# An antibody Fv against a helical face of a LAGLIDADG homing endonuclease

The antibody Fv examined here covers a mostly helical surface of a LAGLIDADG homing endonuclease from *Coccomyxa viridis*, where a nonpolar patch adjoins a group of aspartates and arginines.

Target sequence: MGRYQHKMDSEDIVDKLRYVAGFFDIAGDARIEKGTRLLVSIDRPLASRPNLMRIKEMFGGLVLPSTRGWCVWKVYDDDAIRFVRFIKPHTRIKRRQLEAAEGFSMPASDIRLRRAA

Starting Fv: VH: DVQLQESGPSLVKPSQTLSLTCSVTGDSITSNLWSWIRKFPGNRLEYMGYVFPGGSTVYNPSLKSRISITRDTSKNQYYLDLNSVTTEDTATYYCANYYGTYWGQGTLVTVSA VL: DIVLTQSPATLSVTPGNSVSLSCRASQSISNSLHWYQQKSHESPRLLIKYASRLLSGIPSRFSGSGSGTDFTLSINSVETEDFGMYFCQQEYNLYITFGGGTKLEIK

The two are predicted to dock like this:
Amino acid sequence: MGRYQHKMDSEDIVDKLRYVAGFFDIAGDARIEKGTRLLVSIDRPLASRPNLMRIKEMFGGLVLPSTRGWCVWKVYDDDAIRFVRFIKPHTRIKRRQLEAAEGFSMPASDIRLRRAA
Amino acid sequence: DVQLQESGPSLVKPSQTLSLTCSVTGDSITSNLWSWIRKFPGNRLEYMGYVFPGGSTVYNPSLKSRISITRDTSKNQYYLDLNSVTTEDTATYYCANYYGTYWGQGTLVTVSA
Amino acid sequence: DIVLTQSPATLSVTPGNSVSLSCRASQSISNSLHWYQQKSHESPRLLIKYASRLLSGIPSRFSGSGSGTDFTLSINSVETEDFGMYFCQQEYNLYITFGGGTKLEIK
């Protein structure tokens, strides 16, 4: 992204996106789970859980324990697509993975199905 | 069953601050991103800005420092403040979720002396 | 800023005929283009996301196509309930923008 000429809040968001992109480049994964759903995840040692909680504050999702001594942040579907689009400009290592994930066209979110049912 | 409802004054004088409330039911405002959009006379839409689950905001550059989007998570409400309004700010104001699947009914705000 | 230019501004059609509405982006936005319908006195209604993904509950006569800079909303066999405004919206970056709209009206 180019330089923003906006309120301090917008510039604050760009800094946070760069922070998250750093974590994604190191430990992130974006993949199609079971051929049907885009999943974005970041796996970290348990000591890094506060950093995953900051990512959750921006992008939603869940922070869950994973293997012993580790935790994971996960998002699916529309939230995952948004993550990919917001983060991709700030990644250096995993950009190709994010480009591939961005090209995946997900079905509409199941949120509407929960309500209709 | 997410529902959004705008509330606030329908008439604001030039140079004053336009303040609107969006009341959300059926979802927590800390679980999603939430937006303000307006429709001008002549059927032009403008995306004004949105707030992240953690409270950070993104604003339309054309609104510069005039706009503020805030929240009260205990009331499950989020707010629009637009400072220093002119007659060009006359519009129907909508609250909506970021993904555009849920909208309030809209509220017309007229800026007039 | 990413500018979306919709054409035509007004499109008159007899019910039963098919139409195509154009949205052109000032730069490539990949498939980050969504389409909304807004009828008189109603809130906008999301029809299509990511250029071609039809939302649940939207009639199959609506379809979307395009990628990059040129996008099309197609309505096969227009029905009387379809008249109103149509807007494209991009979500490629932080700063979401709408097109100027196309008014679909009865001929």

Numbering runs sequentially along each chain rather than following an antibody scheme. The patch comprises target I13, L17, M58 and F86, and the charged group D78, D79, R82 and R85. Nothing here is measured in the laboratory: all structures are predicted, and each effect is judged by how the model rates the interface. Every design is made from, and compared with, the best one so far, called the working design.

## The nonpolar patch and the surrounding loops

The first design combines heavy-chain L33Q with light-chain N93Y, and the modelled interface improves. In CDR-H1, Q33 lies against target R82 as the leucine does, but its amide adds a hydrogen bond. In CDR-L3, N93 only grazes target F86, whereas Y93 rests on L17, F86 and P89 and hydrogen-bonds to H90. Tyrosine plausibly suits a nonpolar surface with a polar rim. The pose also shifts, and heavy-chain T57 bonds to the backbone of target M8. Neither mutation can be credited alone, and both enter the working design.

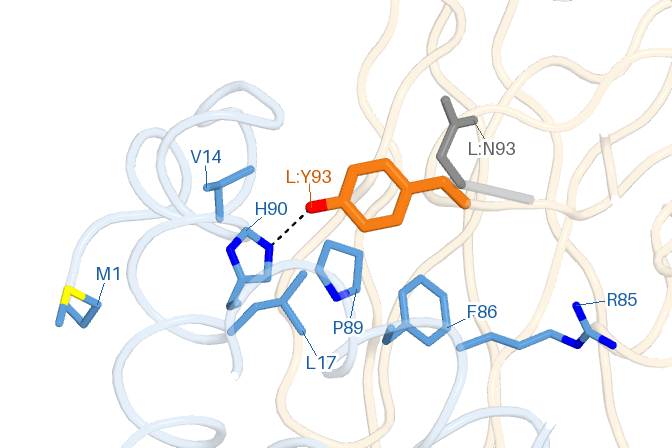
Light-chain N93Y near target L17, F86, P89 and H90, with the old side chain gray, the new one orange and target residues blue. The close-ups each come from a single predicted structure, whose polar contacts are dashed; the description keeps to bonds found in a majority of the models.

Light-chain R53K makes no appreciable difference in silico and is not kept. The arginine's salt bridge to target D78 gives way to lysine contact with S105. Light-chain S52 meets target P107, while the heavy-chain T57 bond disappears. This salt bridge appears dispensable, perhaps because light-chain K49 also pairs with the aspartate.

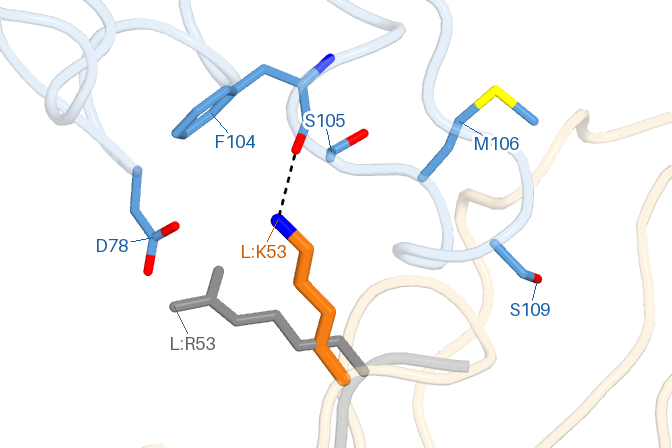
Light-chain R53K beside target D78, S105 and M106.

With heavy-chain G55A and light-chain L55F, the prediction again holds level. Neither position has lasting contact with the target before or after mutation, although the pose moves and the heavy-chain T57 bond is lost. The working design stands.

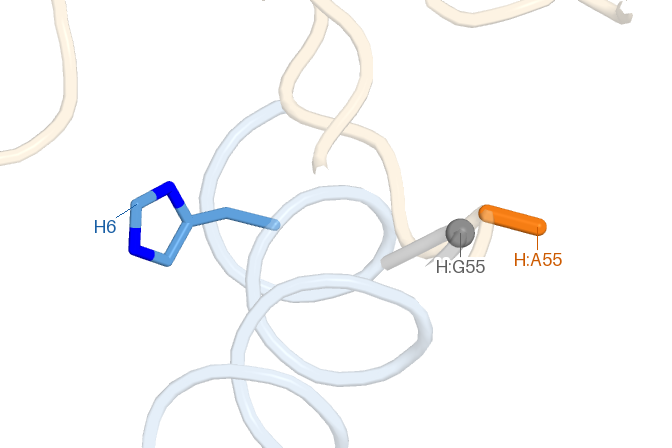
Heavy-chain G55A, shown with target H6.

A design carrying heavy-chain F52A and light-chain L54G underperforms severely in silico and is discarded. Heavy-chain F52 ordinarily covers target I13, M58 and F86, while light-chain L54 has no consistent partner. The model cannot place the variant reliably, so its contacts are unknown. Removing the ring from the patch is the likelier cause, though glycine could also loosen CDR-L2.

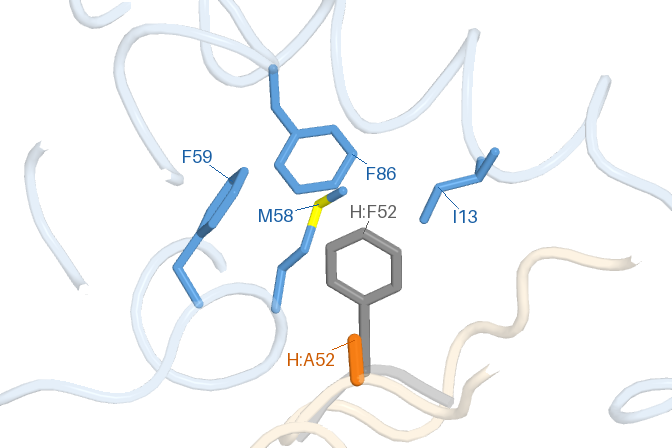
Heavy-chain F52A laid onto the earlier design's pose, with target I13, M58, F59 and F86.

Pairing light-chain L55I with light-chain Y95F leaves the result essentially unchanged, and neither is adopted. Position 55 still does not engage the target, and position 95, stripped of its hydroxyl, loses contact with target S10. The shifted pose also lacks the heavy-chain T57 bond and the salt bridge from light-chain K49 to target D78, suggesting that none of these contacts is essential.

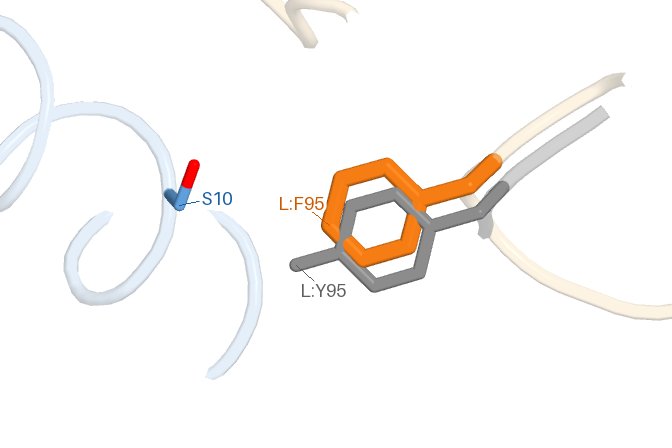
Light-chain Y95F, shown with target S10.

When heavy-chain N32Y accompanies light-chain Y93M, the modelled interface deteriorates. Heavy-chain residue 32 goes from brushing target R82 to lying against L113, R114 and R115. In the altered pose, heavy-chain D27 forms a salt bridge with target R115 and the heavy-chain T57 bond is lost. Light-chain M93, however, retains only target P89, giving up L17, F86 and the bond to H90. The new contacts may fail to compensate for the tyrosine, but the two effects cannot be separated. Both mutations are dropped.

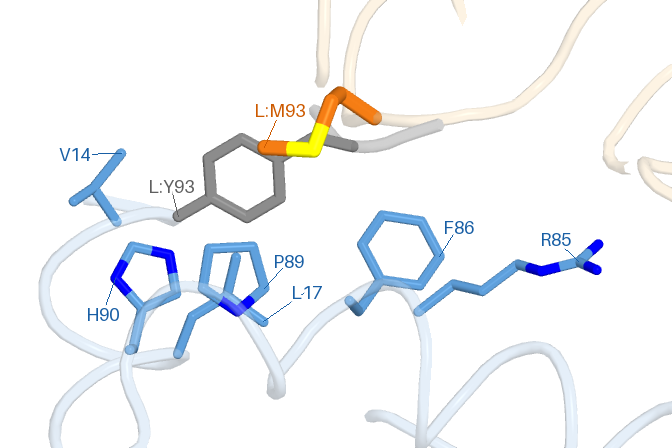
Light-chain Y93M near target L17, F86, P89 and H90.

## The edges of the site and the aromatic contacts

Heavy-chain P53Q outperforms the working design in silico and is carried forward. The proline sits against target M58, whereas the glutamine lies along E57 and forms a backbone-to-backbone hydrogen bond with it. Proline lacks an amide hydrogen and restricts the main chain, so replacing it may let CDR-H2 pair more closely with the target. As the Fv resettles, light-chain Y50 trades contact with target R85 for a hydrogen bond to D78. Light-chain R53 loses its salt bridge, and heavy-chain Y50 eases away from target F86.

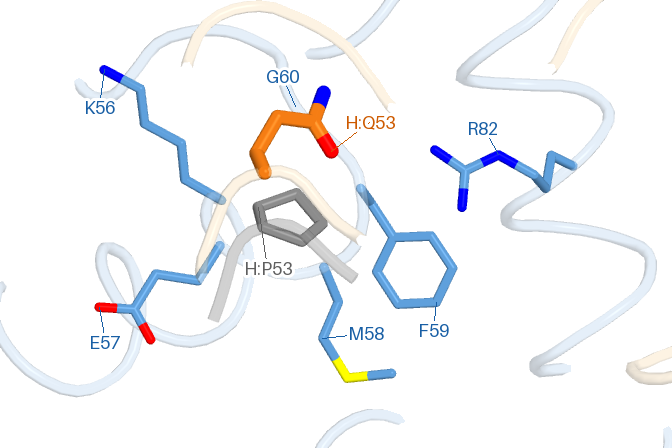
Heavy-chain P53Q beside target K56, E57, M58 and F59.

Heavy-chain Y102Q has a neutral computed effect and is set aside. Neither side chain at this CDR-H3 position engages the target consistently. The bond from light-chain Y50 to target D78 vanishes without evident cost.

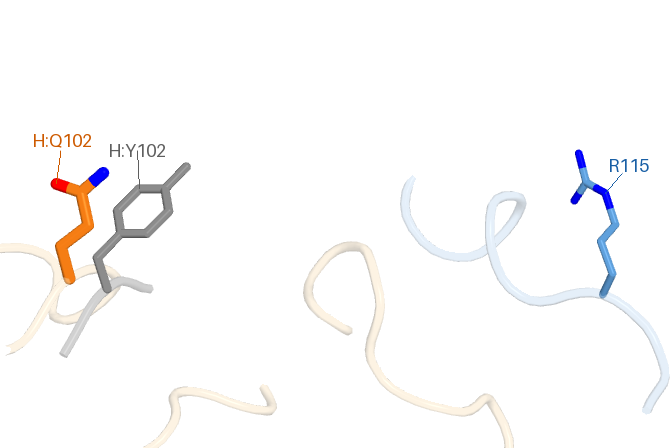
Heavy-chain Y102Q, shown with target R115.

Light-chain Y93A causes the modelled interface to deteriorate sharply, so the tyrosine stays. Alanine keeps neither the packing against target L17 and F86 nor the bond to H90. In the shifted pose, heavy-chain Y50 and Y98 reach target F86 and heavy-chain Y99 leans on target R82, but two hydrogen bonds to target D78 are lost. This single mutation isolates the importance of light-chain Y93, probably because its long aromatic side chain spans both patch and rim.

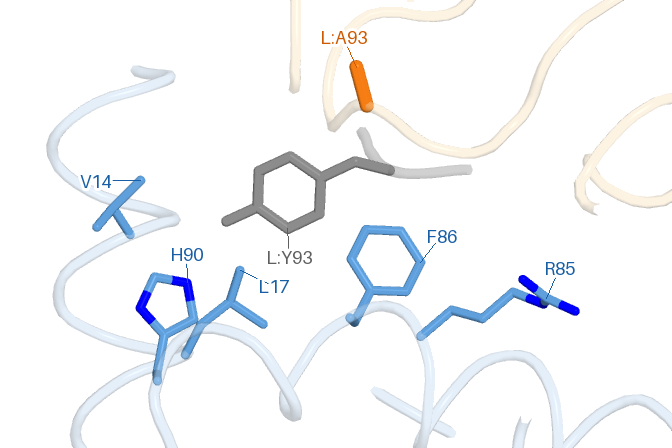
Light-chain Y93A near target L17, F86 and H90.

The design with heavy-chain F52H underperforms by a wide margin in silico and is rejected. Histidine still touches target M58 and bonds to its backbone, but it abandons I13 and F86. Heavy-chain Y99 also loses its bond to target R82. A smaller, polar ring appears to be a poor substitute on this hydrophobic surface, even with an added hydrogen bond.

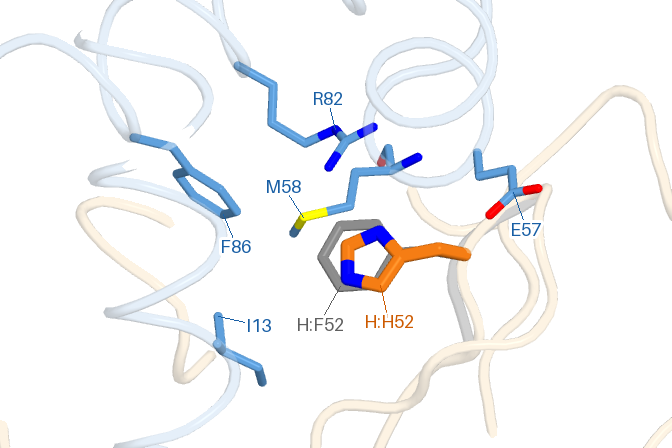
Heavy-chain F52H among target I13, M58 and F86.

## CDR-H2, CDR-H3 and the charged group

Heavy-chain Y50R and Y99W together make the modelled interface much worse, and neither is retained. Residue 50 only skims target F86 in either form. Y99 packs against target D78 and D79 and bonds to both backbones, as well as to the D79 and R82 side chains; tryptophan merely rests on R82. The pose changes, and the light chain gains contacts with target L17, D78 and R85. Meanwhile, heavy-chain F52 leaves target M58 and F86, and heavy-chain Q53 loses its backbone bond. The bulkier ring, the new charge near the patch, or both could be responsible.

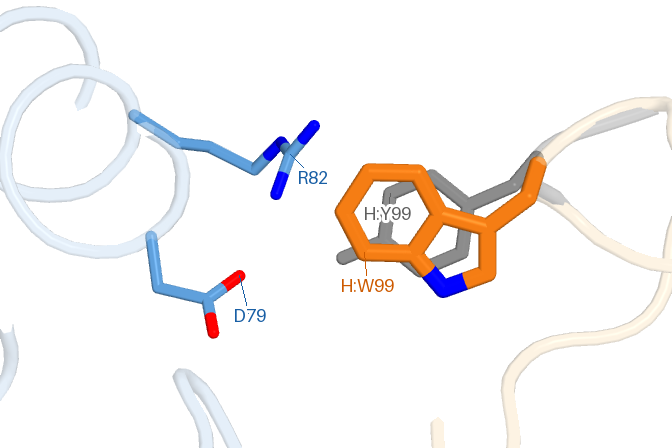
Heavy-chain Y99W with target D79 and R82, the old binder laid onto the new pose.

Heavy-chain Y102R performs on a par with the working design in silico and is not taken up. Like tyrosine and glutamine, arginine finds no stable partner here, which may explain the position's tolerance. Elsewhere, light-chain L94 gains contact with target L17.

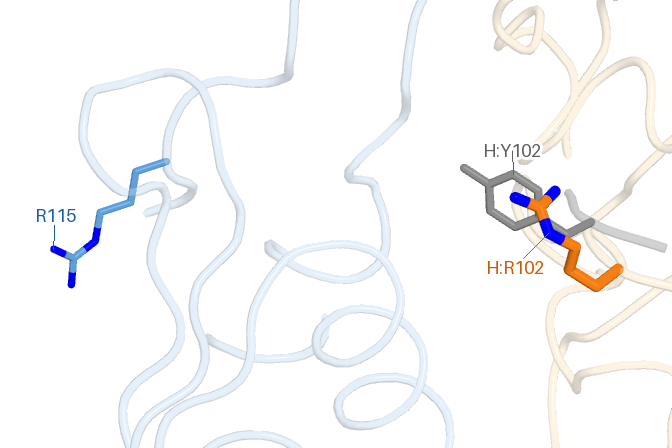
Heavy-chain Y102R, shown with target R115.

Combining heavy-chain F52M with light-chain K49R yields a comparable prediction, leaving the working design in place. Methionine misses target F86 but preserves contact with I13 and M58, and the framework arginine maintains the salt bridge to target D78. Heavy-chain Y99 reaches target I111 while losing its bonds to R82 and the D78 backbone, and light-chain Y50 also releases target D78. Set beside alanine and histidine, methionine suggests that heavy-chain position 52 needs nonpolar bulk more than aromaticity, although it is not tested alone.

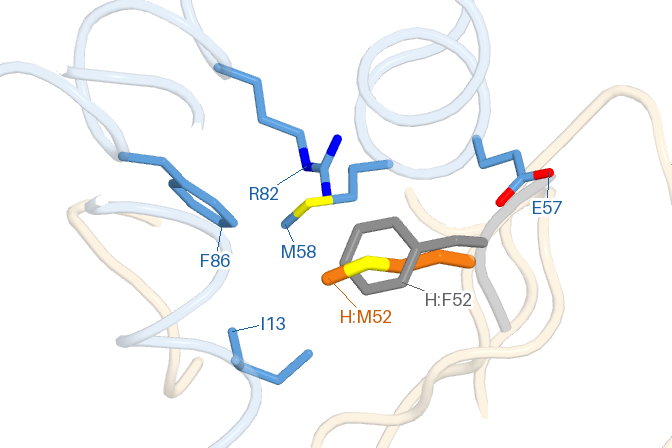
Heavy-chain F52M among target I13, M58 and F86.

With heavy-chain Y99H, the modelled interface neither improves nor deteriorates noticeably, and tyrosine is retained. Of the tyrosine's network, histidine keeps only packing against target D78 and a bond to D79. Light-chain R53 replaces light-chain Y50 as a partner of target D78, and light-chain L94 reaches target L17. The full network thus seems unnecessary when a polar ring still meets the aspartates.

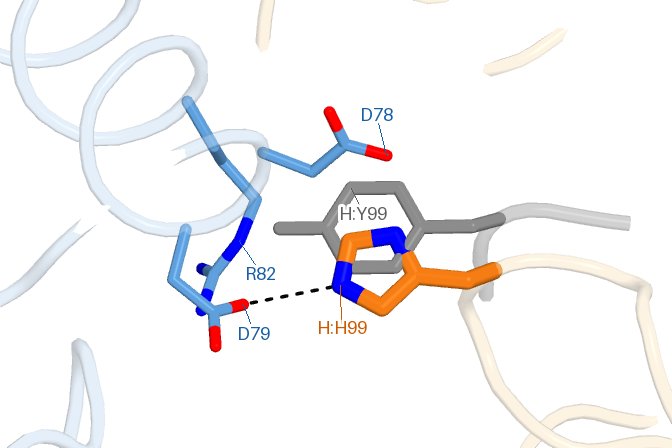
Heavy-chain Y99H beside target D78, D79 and R82.

Heavy-chain G54Y underperforms heavily in silico and is discarded. The backbone bond to target E57 survives, the ring adds packing against that residue, and the shifted pose brings light-chain Y93 onto target P89. These contacts do not explain the decline. The loop may need a conformation that glycine adopts more easily.

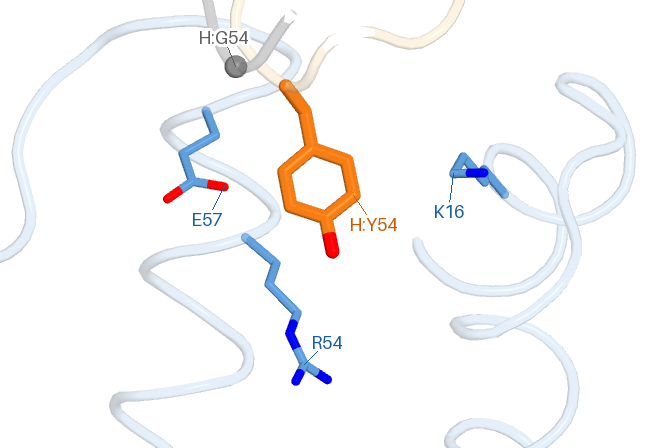
Heavy-chain G54Y near target K16, R54 and E57.

## The interface as a whole

The best design carries heavy-chain L33Q and P53Q with light-chain N93Y. It far outperforms the starting Fv in silico, and its interface is predicted with confidence.

Final Fv: VH: DVQLQESGPSLVKPSQTLSLTCSVTGDSITSNQWSWIRKFPGNRLEYMGYVFQGGSTVYNPSLKSRISITRDTSKNQYYLDLNSVTTEDTATYYCANYYGTYWGQGTLVTVSA VL: DIVLTQSPATLSVTPGNSVSLSCRASQSISNSLHWYQQKSHESPRLLIKYASRLLSGIPSRFSGSGSGTDFTLSINSVETEDFGMYFCQQEYYLYITFGGGTKLEIK

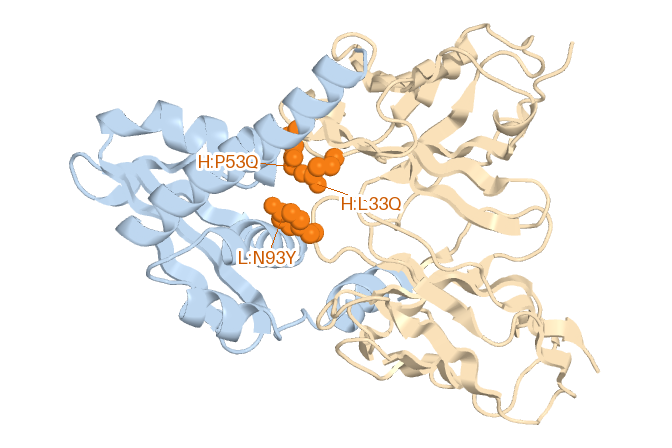
The final complex, with the target pale blue, the binder pale orange and side chains that differ from the start as orange spheres.

The predictions favor a binder that covers the target's nonpolar patch with both chains. Light-chain position 93 does best with tyrosine, reaching target L17, F86 and H90. Heavy-chain position 52 calls for a large hydrophobic residue against target I13 and M58, either phenylalanine or, apparently, methionine. Next to it, heavy-chain Q53 and G54 are favored, both pairing with the backbone of target E57. Polar partners suit the charged group: heavy-chain Q33 at target R82, though its separate contribution is untested, and tyrosine or histidine at heavy-chain position 99 against target D78 and D79.

The predictions argue against small or polar residues at heavy-chain position 52, loss of the light-chain Y93 ring, a bulky side chain at heavy-chain position 54, and heavy-chain R50 combined with W99. They show little to gain from the mutations tried at heavy-chain positions 55 and 102 or light-chain positions 49, 53, 55 and 95.